User: The target is a bacterial transcriptional regulator: MPLTRAFKETVMARVKSDRQFRHSLLREGVECLLSGDLDAGKLVLRDFIKATVGFSALSKAVKIPEKSLIRMFGPSGNPQAKKLFRVVAFLQRGEGIRFEVKPRKAA

The starting minibinder is: HKKTAIITVAPDGNVIVDAYDKDGNLLERVVTRTSEYQPGNMELGTKQITIFAKLLFPDFEVIVKFV

A model of the two together, with the target as the first chain:
Amino acid sequence: MPLTRAFKETVMARVKSDRQFRHSLLREGVECLLSGDLDAGKLVLRDFIKATVGFSALSKAVKIPEKSLIRMFGPSGNPQAKKLFRVVAFLQRGEGIRFEVKPRKAA
Amino acid sequence: HKKTAIITVAPDGNVIVDAYDKDGNLLERVVTRTSEYQPGNMELGTKQITIFAKLLFPDFEVIVKFV
């Protein structure tokens, strides 16, 4: 029987309960940034943050005001590189992982 | 032969994600809207839904259709 349910809620529940899925989502966000798609990357990272550490705790950890973080990862946000990568580094540390970059032939 | 997830995007921003087995049987249908991800930007919302679909259905071929 087909299952019909709210798609975003399914994804967010999976982020909370499945460590490998959570790491894959973080990777996708980072990969979007590396491909130059800041808009997609920051929104994926926004949803990762909301499902994991939350913006309140993130704000304290990276010493950036919570409202600024929310705006940075919102639809019209344009984060400074310094702040963006401070957050990315924190998220990797919080998950106990370090992404590696390998060059591949571009399509 | 391959499992397929078809993402159908309507002009009003409604999106249906249909996951099929290798025999073409519908396994799962998920409904969403692009505005739930990025209000006012259907292209970006579709991209985010596509990323999420690839994560939810990792062994599926993901196909995006606009109607």

Reply: Every structure and outcome here is predicted rather than measured.

User: How does the binder change I51H fare?

Reply: It ranks worse than the starting design. Ile51, in the binder's helix, lies against the target's Glu28 and Val44, whereas the histidine variant has no reliable bound pose. A polar ring probably fits poorly beside Val44.

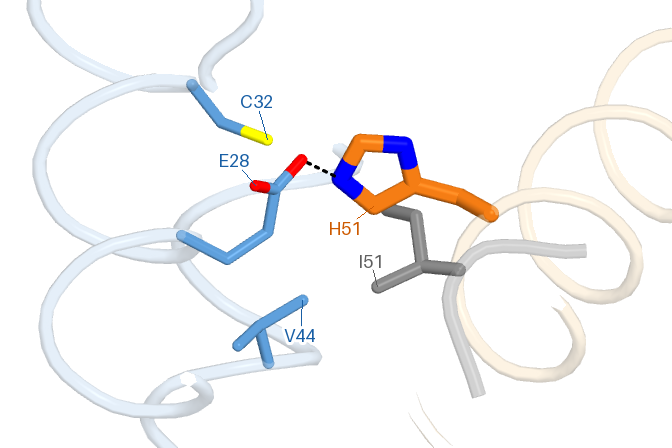
I51H near target Glu28, Cys32 and Val44, with the old side chain gray, the new one orange and target residues blue. In every panel, a dashed line is a polar contact in that particular model; only those that persist from model to model count as bonds in the text.

User: What about F52L, next along the helix?

Reply: This variant comes out ahead and becomes the parent sequence. Phe52 touches target Phe7, Val11, Leu25 and Asp47, while leucine keeps only Phe7. However, binder Val17 now reaches that same ring, and binder Val30 and Arg29 engage target Arg5, the latter through a backbone hydrogen bond. The smaller side chain may let the binder's strands settle closer.

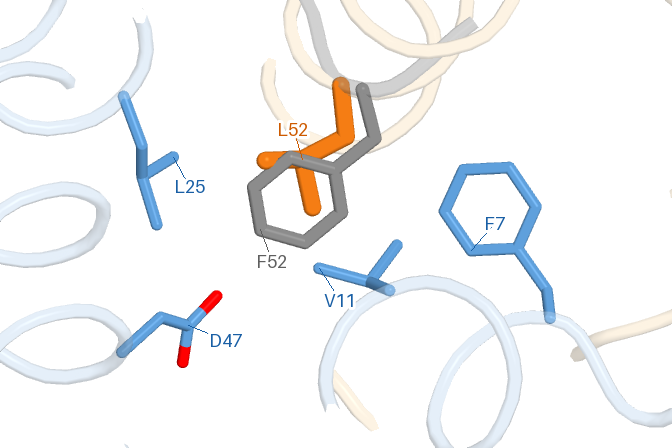
F52L among target Phe7, Val11, Leu25 and Asp47.

User: And R29W with L55G?

Reply: The pair ranks far worse, with no dependable pose. In the parent sequence, Arg29 on the third strand meets target Thr4 and Arg5, and Leu55 covers target Phe21, Ser24, Leu25 and Glu28. Glycine would remove that cover and could loosen the helix, but the tryptophan may also contribute.

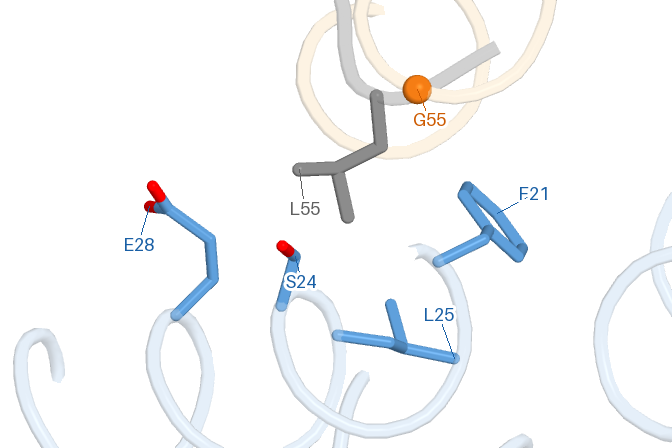
L55G opposite target Phe21, Ser24, Leu25 and Glu28.

User: What does K47R do?

Reply: It ranks about the same, so Lys47 stays. Either side chain forms a salt bridge from the helix to target Asp37, which suggests that the two positive groups are interchangeable here.

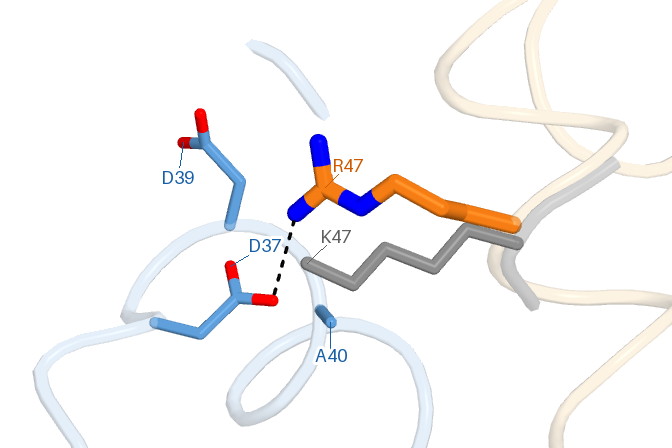
K47R beside target Asp37, Asp39 and Ala40.

User: How about T32N, in the third strand?

Reply: That variant comes out behind. Both residues touch target Phe7, but binder Val30 loses target Arg5 and Thr10, even as binder Arg29 gains a backbone hydrogen bond to target Leu3. Threonine favors strands more than asparagine does, so it may hold this segment in better alignment.

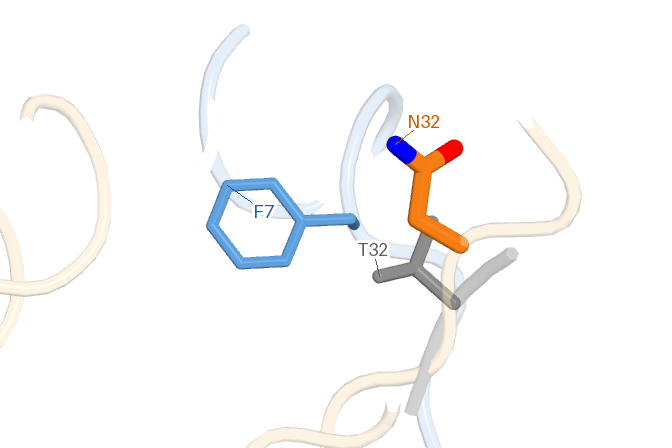
T32N next to target Phe7.

User: What happens with E28Y and R29S together?

Reply: They rank worse. Binder Glu28 only grazes target Pro2, Arg5 and Thr10, while Arg29 rests against target Thr4 and bonds to the Arg5 backbone. Neither replacement keeps a steady contact, and binder Leu26 and Val30 lose target Pro2 and Thr10, respectively. The strand pairing seems to fray, though neither change can be singled out.

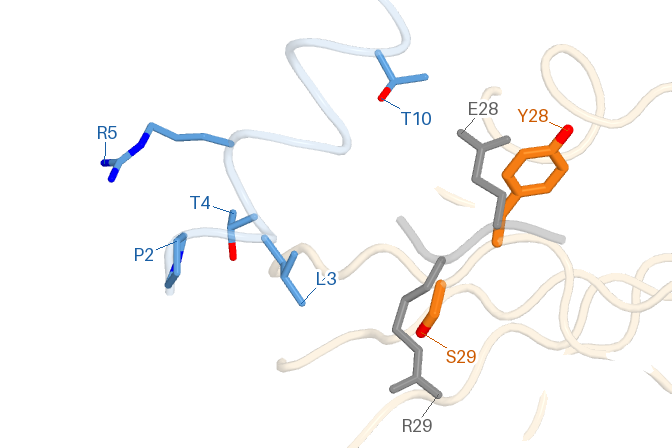
E28Y and R29S along target Pro2, Leu3, Thr4, Arg5 and Thr10.

User: Back in the helix, what about L52E?

Reply: The prediction is about level, and Leu52 is retained. Glutamate keeps the contact with target Phe7 and adds Leu25 and Asp47, placing two negative charges close together. The contacts do not explain why that carries no clear cost.

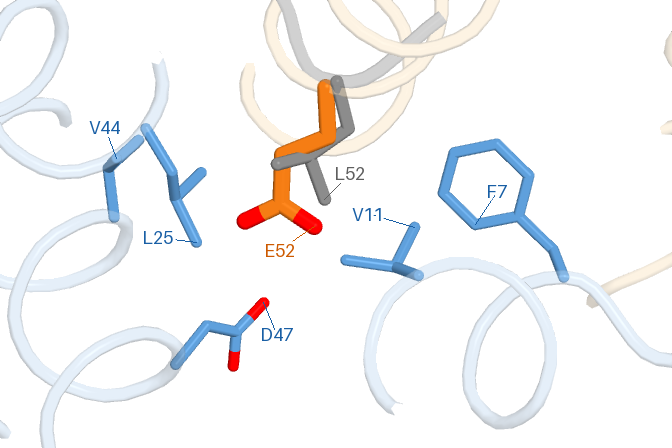
L52E among target Phe7, Val11, Leu25, Val44 and Asp47.

User: How do the loop changes E36D and Y37L fare?

Reply: Together they fall behind the parent sequence. Asp36 makes a backbone hydrogen bond to target Lys8, which Glu36 only brushes. Leu37 preserves tyrosine's backbone bond to target Arg46 but loses Phe7 and Lys8, and binder Val17 and Val30 also shed contacts. The missing aromatic ring may matter, although its effect is not isolated.

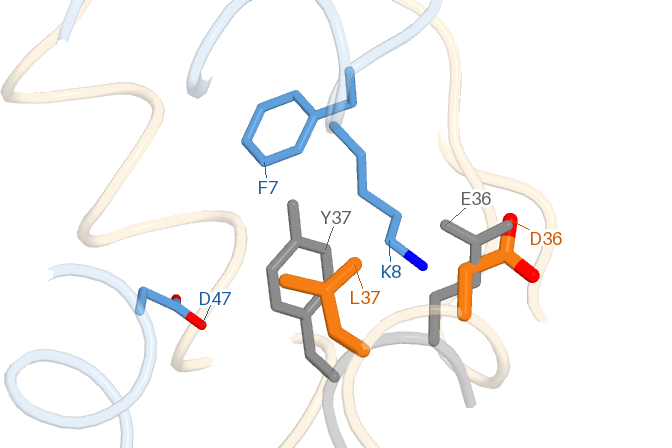
E36D and Y37L near target Phe7, Lys8 and Asp47.

User: And V30E combined with Y37Q?

Reply: This variant ranks far worse and cannot be placed on the target with confidence. Binder Val30 ordinarily sits against target Arg5, Phe7 and Thr10, and Tyr37 against target Phe7 and Lys8. Making both polar plausibly deprives Phe7 of its nonpolar surroundings, with each change's share unknown.

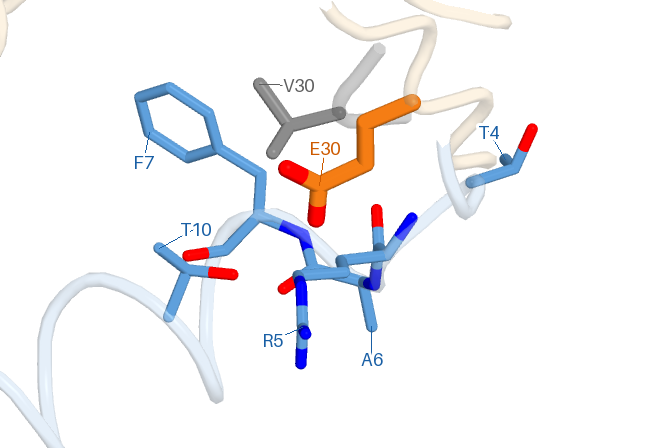
V30E laid onto the parent sequence's pose, near target Arg5, Phe7 and Thr10.

User: What does V30L do on its own?

Reply: It ranks far better and is carried into the parent sequence. Leucine meets the same target residues as valine, Arg5, Phe7 and Thr10, while binder Leu52 gains target Val11. The longer, uncharged side chain probably fills the space beside Phe7 more completely.

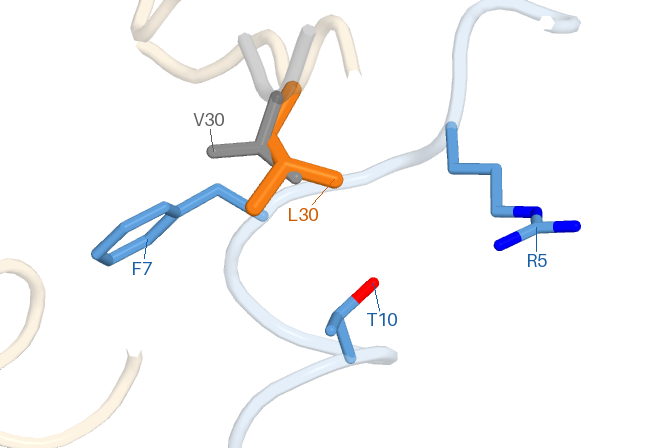
V30L against target Arg5, Phe7 and Thr10.

User: What about reversing a charge with E28K?

Reply: The ranking hardly moves, so Glu28 stays. In the current parent sequence it forms a salt bridge with target Arg5, whereas lysine merely skims target Pro2. That bridge apparently contributes little.

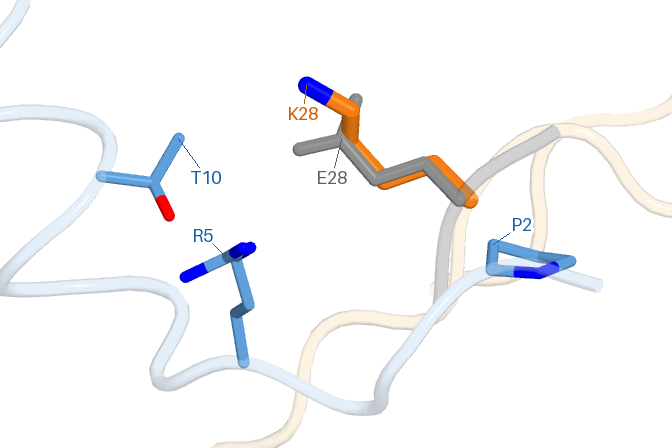
E28K near target Pro2, Arg5 and Thr10.

User: How does V17I with Q38A compare?

Reply: The pair comes out ahead, and both changes join the parent sequence. Ile17, on the second strand, keeps valine's contact with target Phe7, while loop position 38 trades target Leu43 for Pro75. Binder Glu36 gains a salt bridge to target Lys8, and binder Tyr37 and Gln48 reach target Asp47 and Val44, respectively, although binder Leu56 loses target Val11. A snugger fit at Phe7, a resettled loop or both could be responsible.

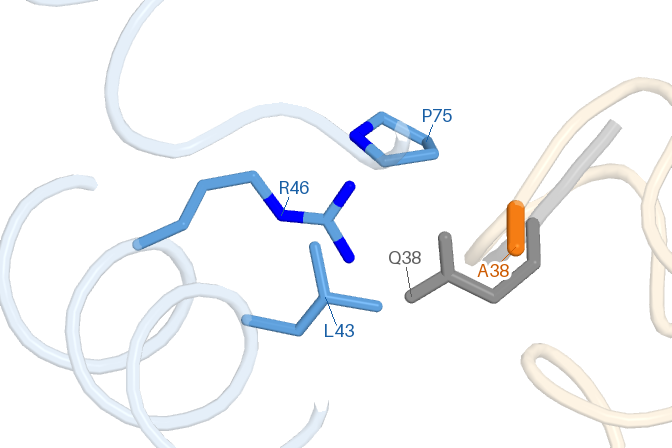
Q38A beside target Leu43, Arg46 and Pro75.

User: What happens with E28G?

Reply: It comes out about even and is not adopted. Glutamate's faint contacts with target Pro2, Arg5 and Thr10 give way to equally faint ones with Pro2 and Leu3, and binder Leu55 loses target Ser24. This side chain again looks dispensable.

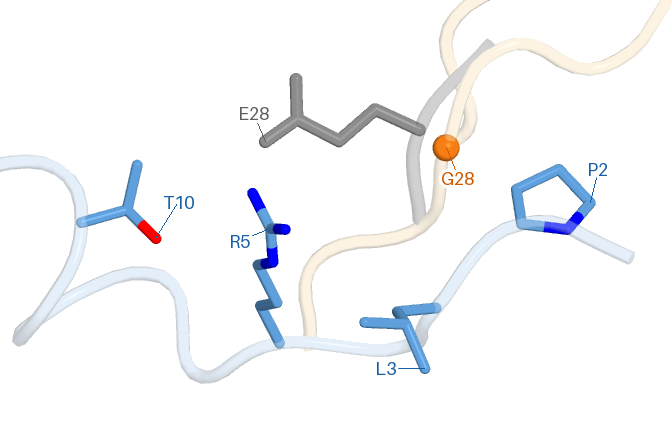
E28G near target Pro2, Leu3, Arg5 and Thr10.

User: And Q48L, in the helix?

Reply: There is no clear difference, so Gln48 remains. Leucine still lies against target Leu43 and Val44 but cannot make glutamine's hydrogen bonds to the Leu43 backbone and Asp47. Binder Ile51 also loses target Val44. Added nonpolar surface may offset these losses.

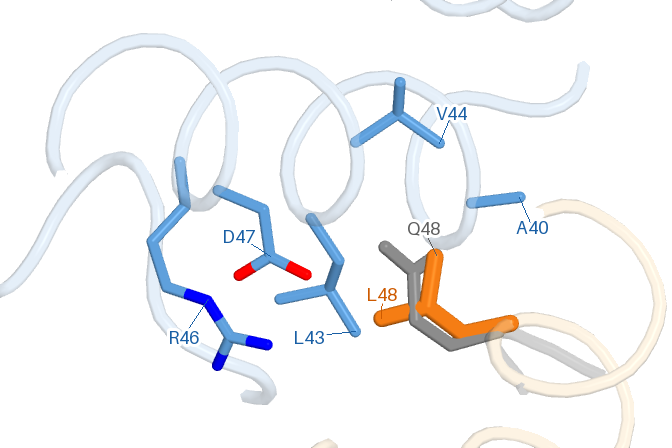
Q48L facing target Leu43, Val44 and Asp47.

User: What about V31W plus L44R?

Reply: That combination ranks worse. Trp31 keeps the strand's backbone hydrogen bonds to target Arg5 and Phe7 but loses valine's contact with Thr4. In the helix, Arg44 retains target Asp39 and Leu43 and adds a salt bridge to Asp39, while giving up Pro75. Binder Glu36 replaces Tyr37 against target Lys8, and binder Leu52 loses target Val11. Poorer packing, from either change, may outweigh the new charge pair.

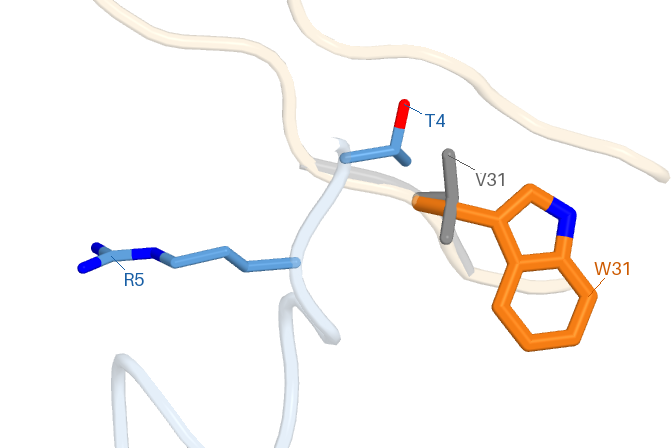
V31W alongside target Thr4 and Arg5.

User: How does L30H fare?

Reply: It roughly ties with the parent sequence, which keeps Leu30. Histidine also touches target Arg5, Phe7 and Thr10, adding a hydrogen bond to Thr10, while binder Tyr37, Ala53 and Leu55 lose target Lys8, Phe7 and Ser24, respectively. Filling this space seems to matter more than being strictly nonpolar.

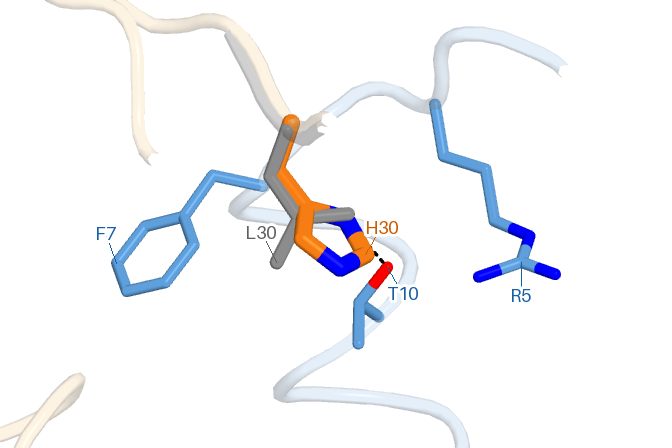
L30H against target Arg5, Phe7 and Thr10.

User: What does I49V do?

Reply: The variant ranks about the same and is set aside. Both helix residues reach target Phe7, so the missing methyl group appears tolerable, though binder Leu55 slips away from target Ser24.

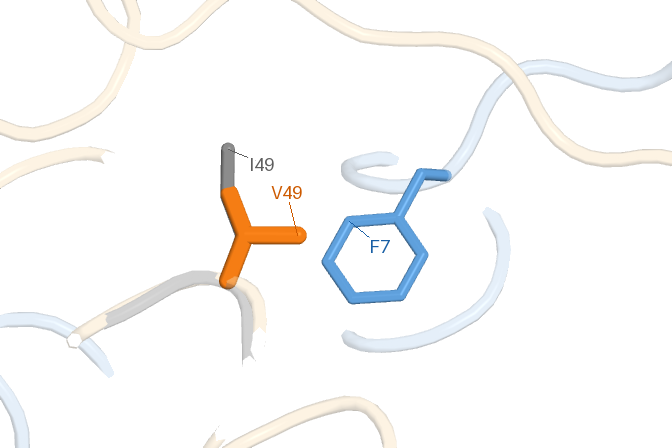
I49V next to target Phe7.

User: And A5V, in the first strand?

Reply: The ranking is essentially unchanged, and Ala5 stays. Neither residue makes lasting contact with the target, which probably explains the result. Elsewhere, binder Glu36 gains a backbone hydrogen bond to target Lys8 without evident benefit.

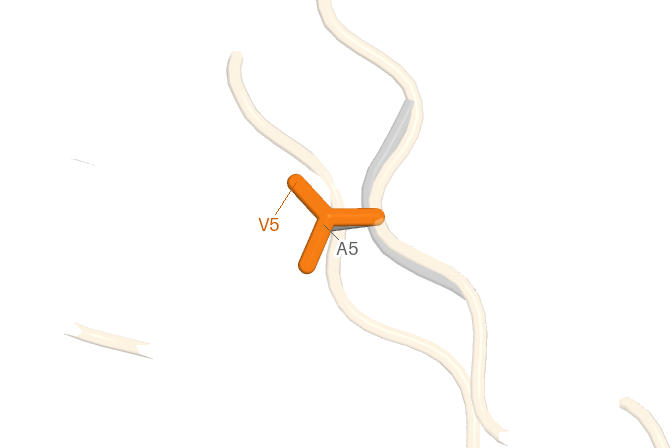
A5V, with no target residue close enough to show.

User: Which design ranks best overall?

Reply: The one carrying V17I, L30 from V30L, Q38A and F52L ranks far better than the start and has a confidently predicted interface: HKKTAIITVAPDGNVIIDAYDKDGNLLERLVTRTSEYAPGNMELGTKQITILAKLLFPDFEVIVKFV

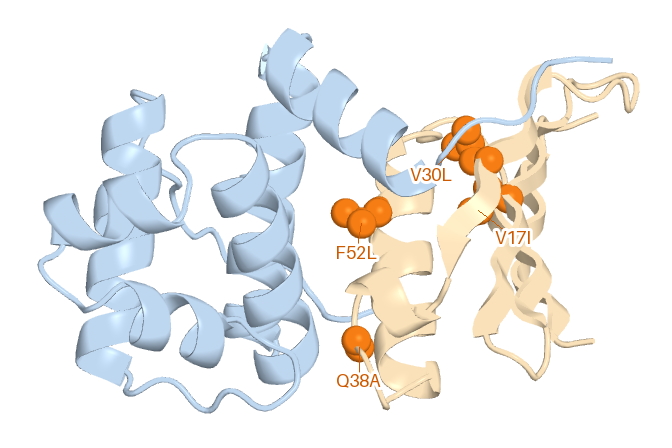
The final complex, with the target pale blue, the binder pale orange and side chains that differ from the start as orange spheres.

User: So what does this target want from a binder?

Reply: The predictions favor a close, largely nonpolar enclosure for target Phe7, built from binder Ile17, Leu30, Thr32, Tyr37, Ile49, Leu52 and Ala53. Size appears to matter in both directions: position 30 favors leucine or histidine over valine, while position 52 favors something smaller than phenylalanine.

They also favor a third strand whose backbone, at Arg29 and Val31, pairs with target Arg5 and Phe7. Along the binder's helix, nonpolar Leu44, Ile51 and Leu55 cover the target's helices, and lysine or arginine at 47 meets target Asp37. Binder Ala38 is favored together with Ile17, while positions 5, 28, 48 and 49 allow some latitude.

The predictions argue against histidine at binder position 51 and asparagine at 32. On the less direct evidence of paired changes, they also discourage replacing Arg29 or Tyr37, stripping Leu55 to glycine, or placing glutamate at 30, tryptophan at 31 or arginine at 44.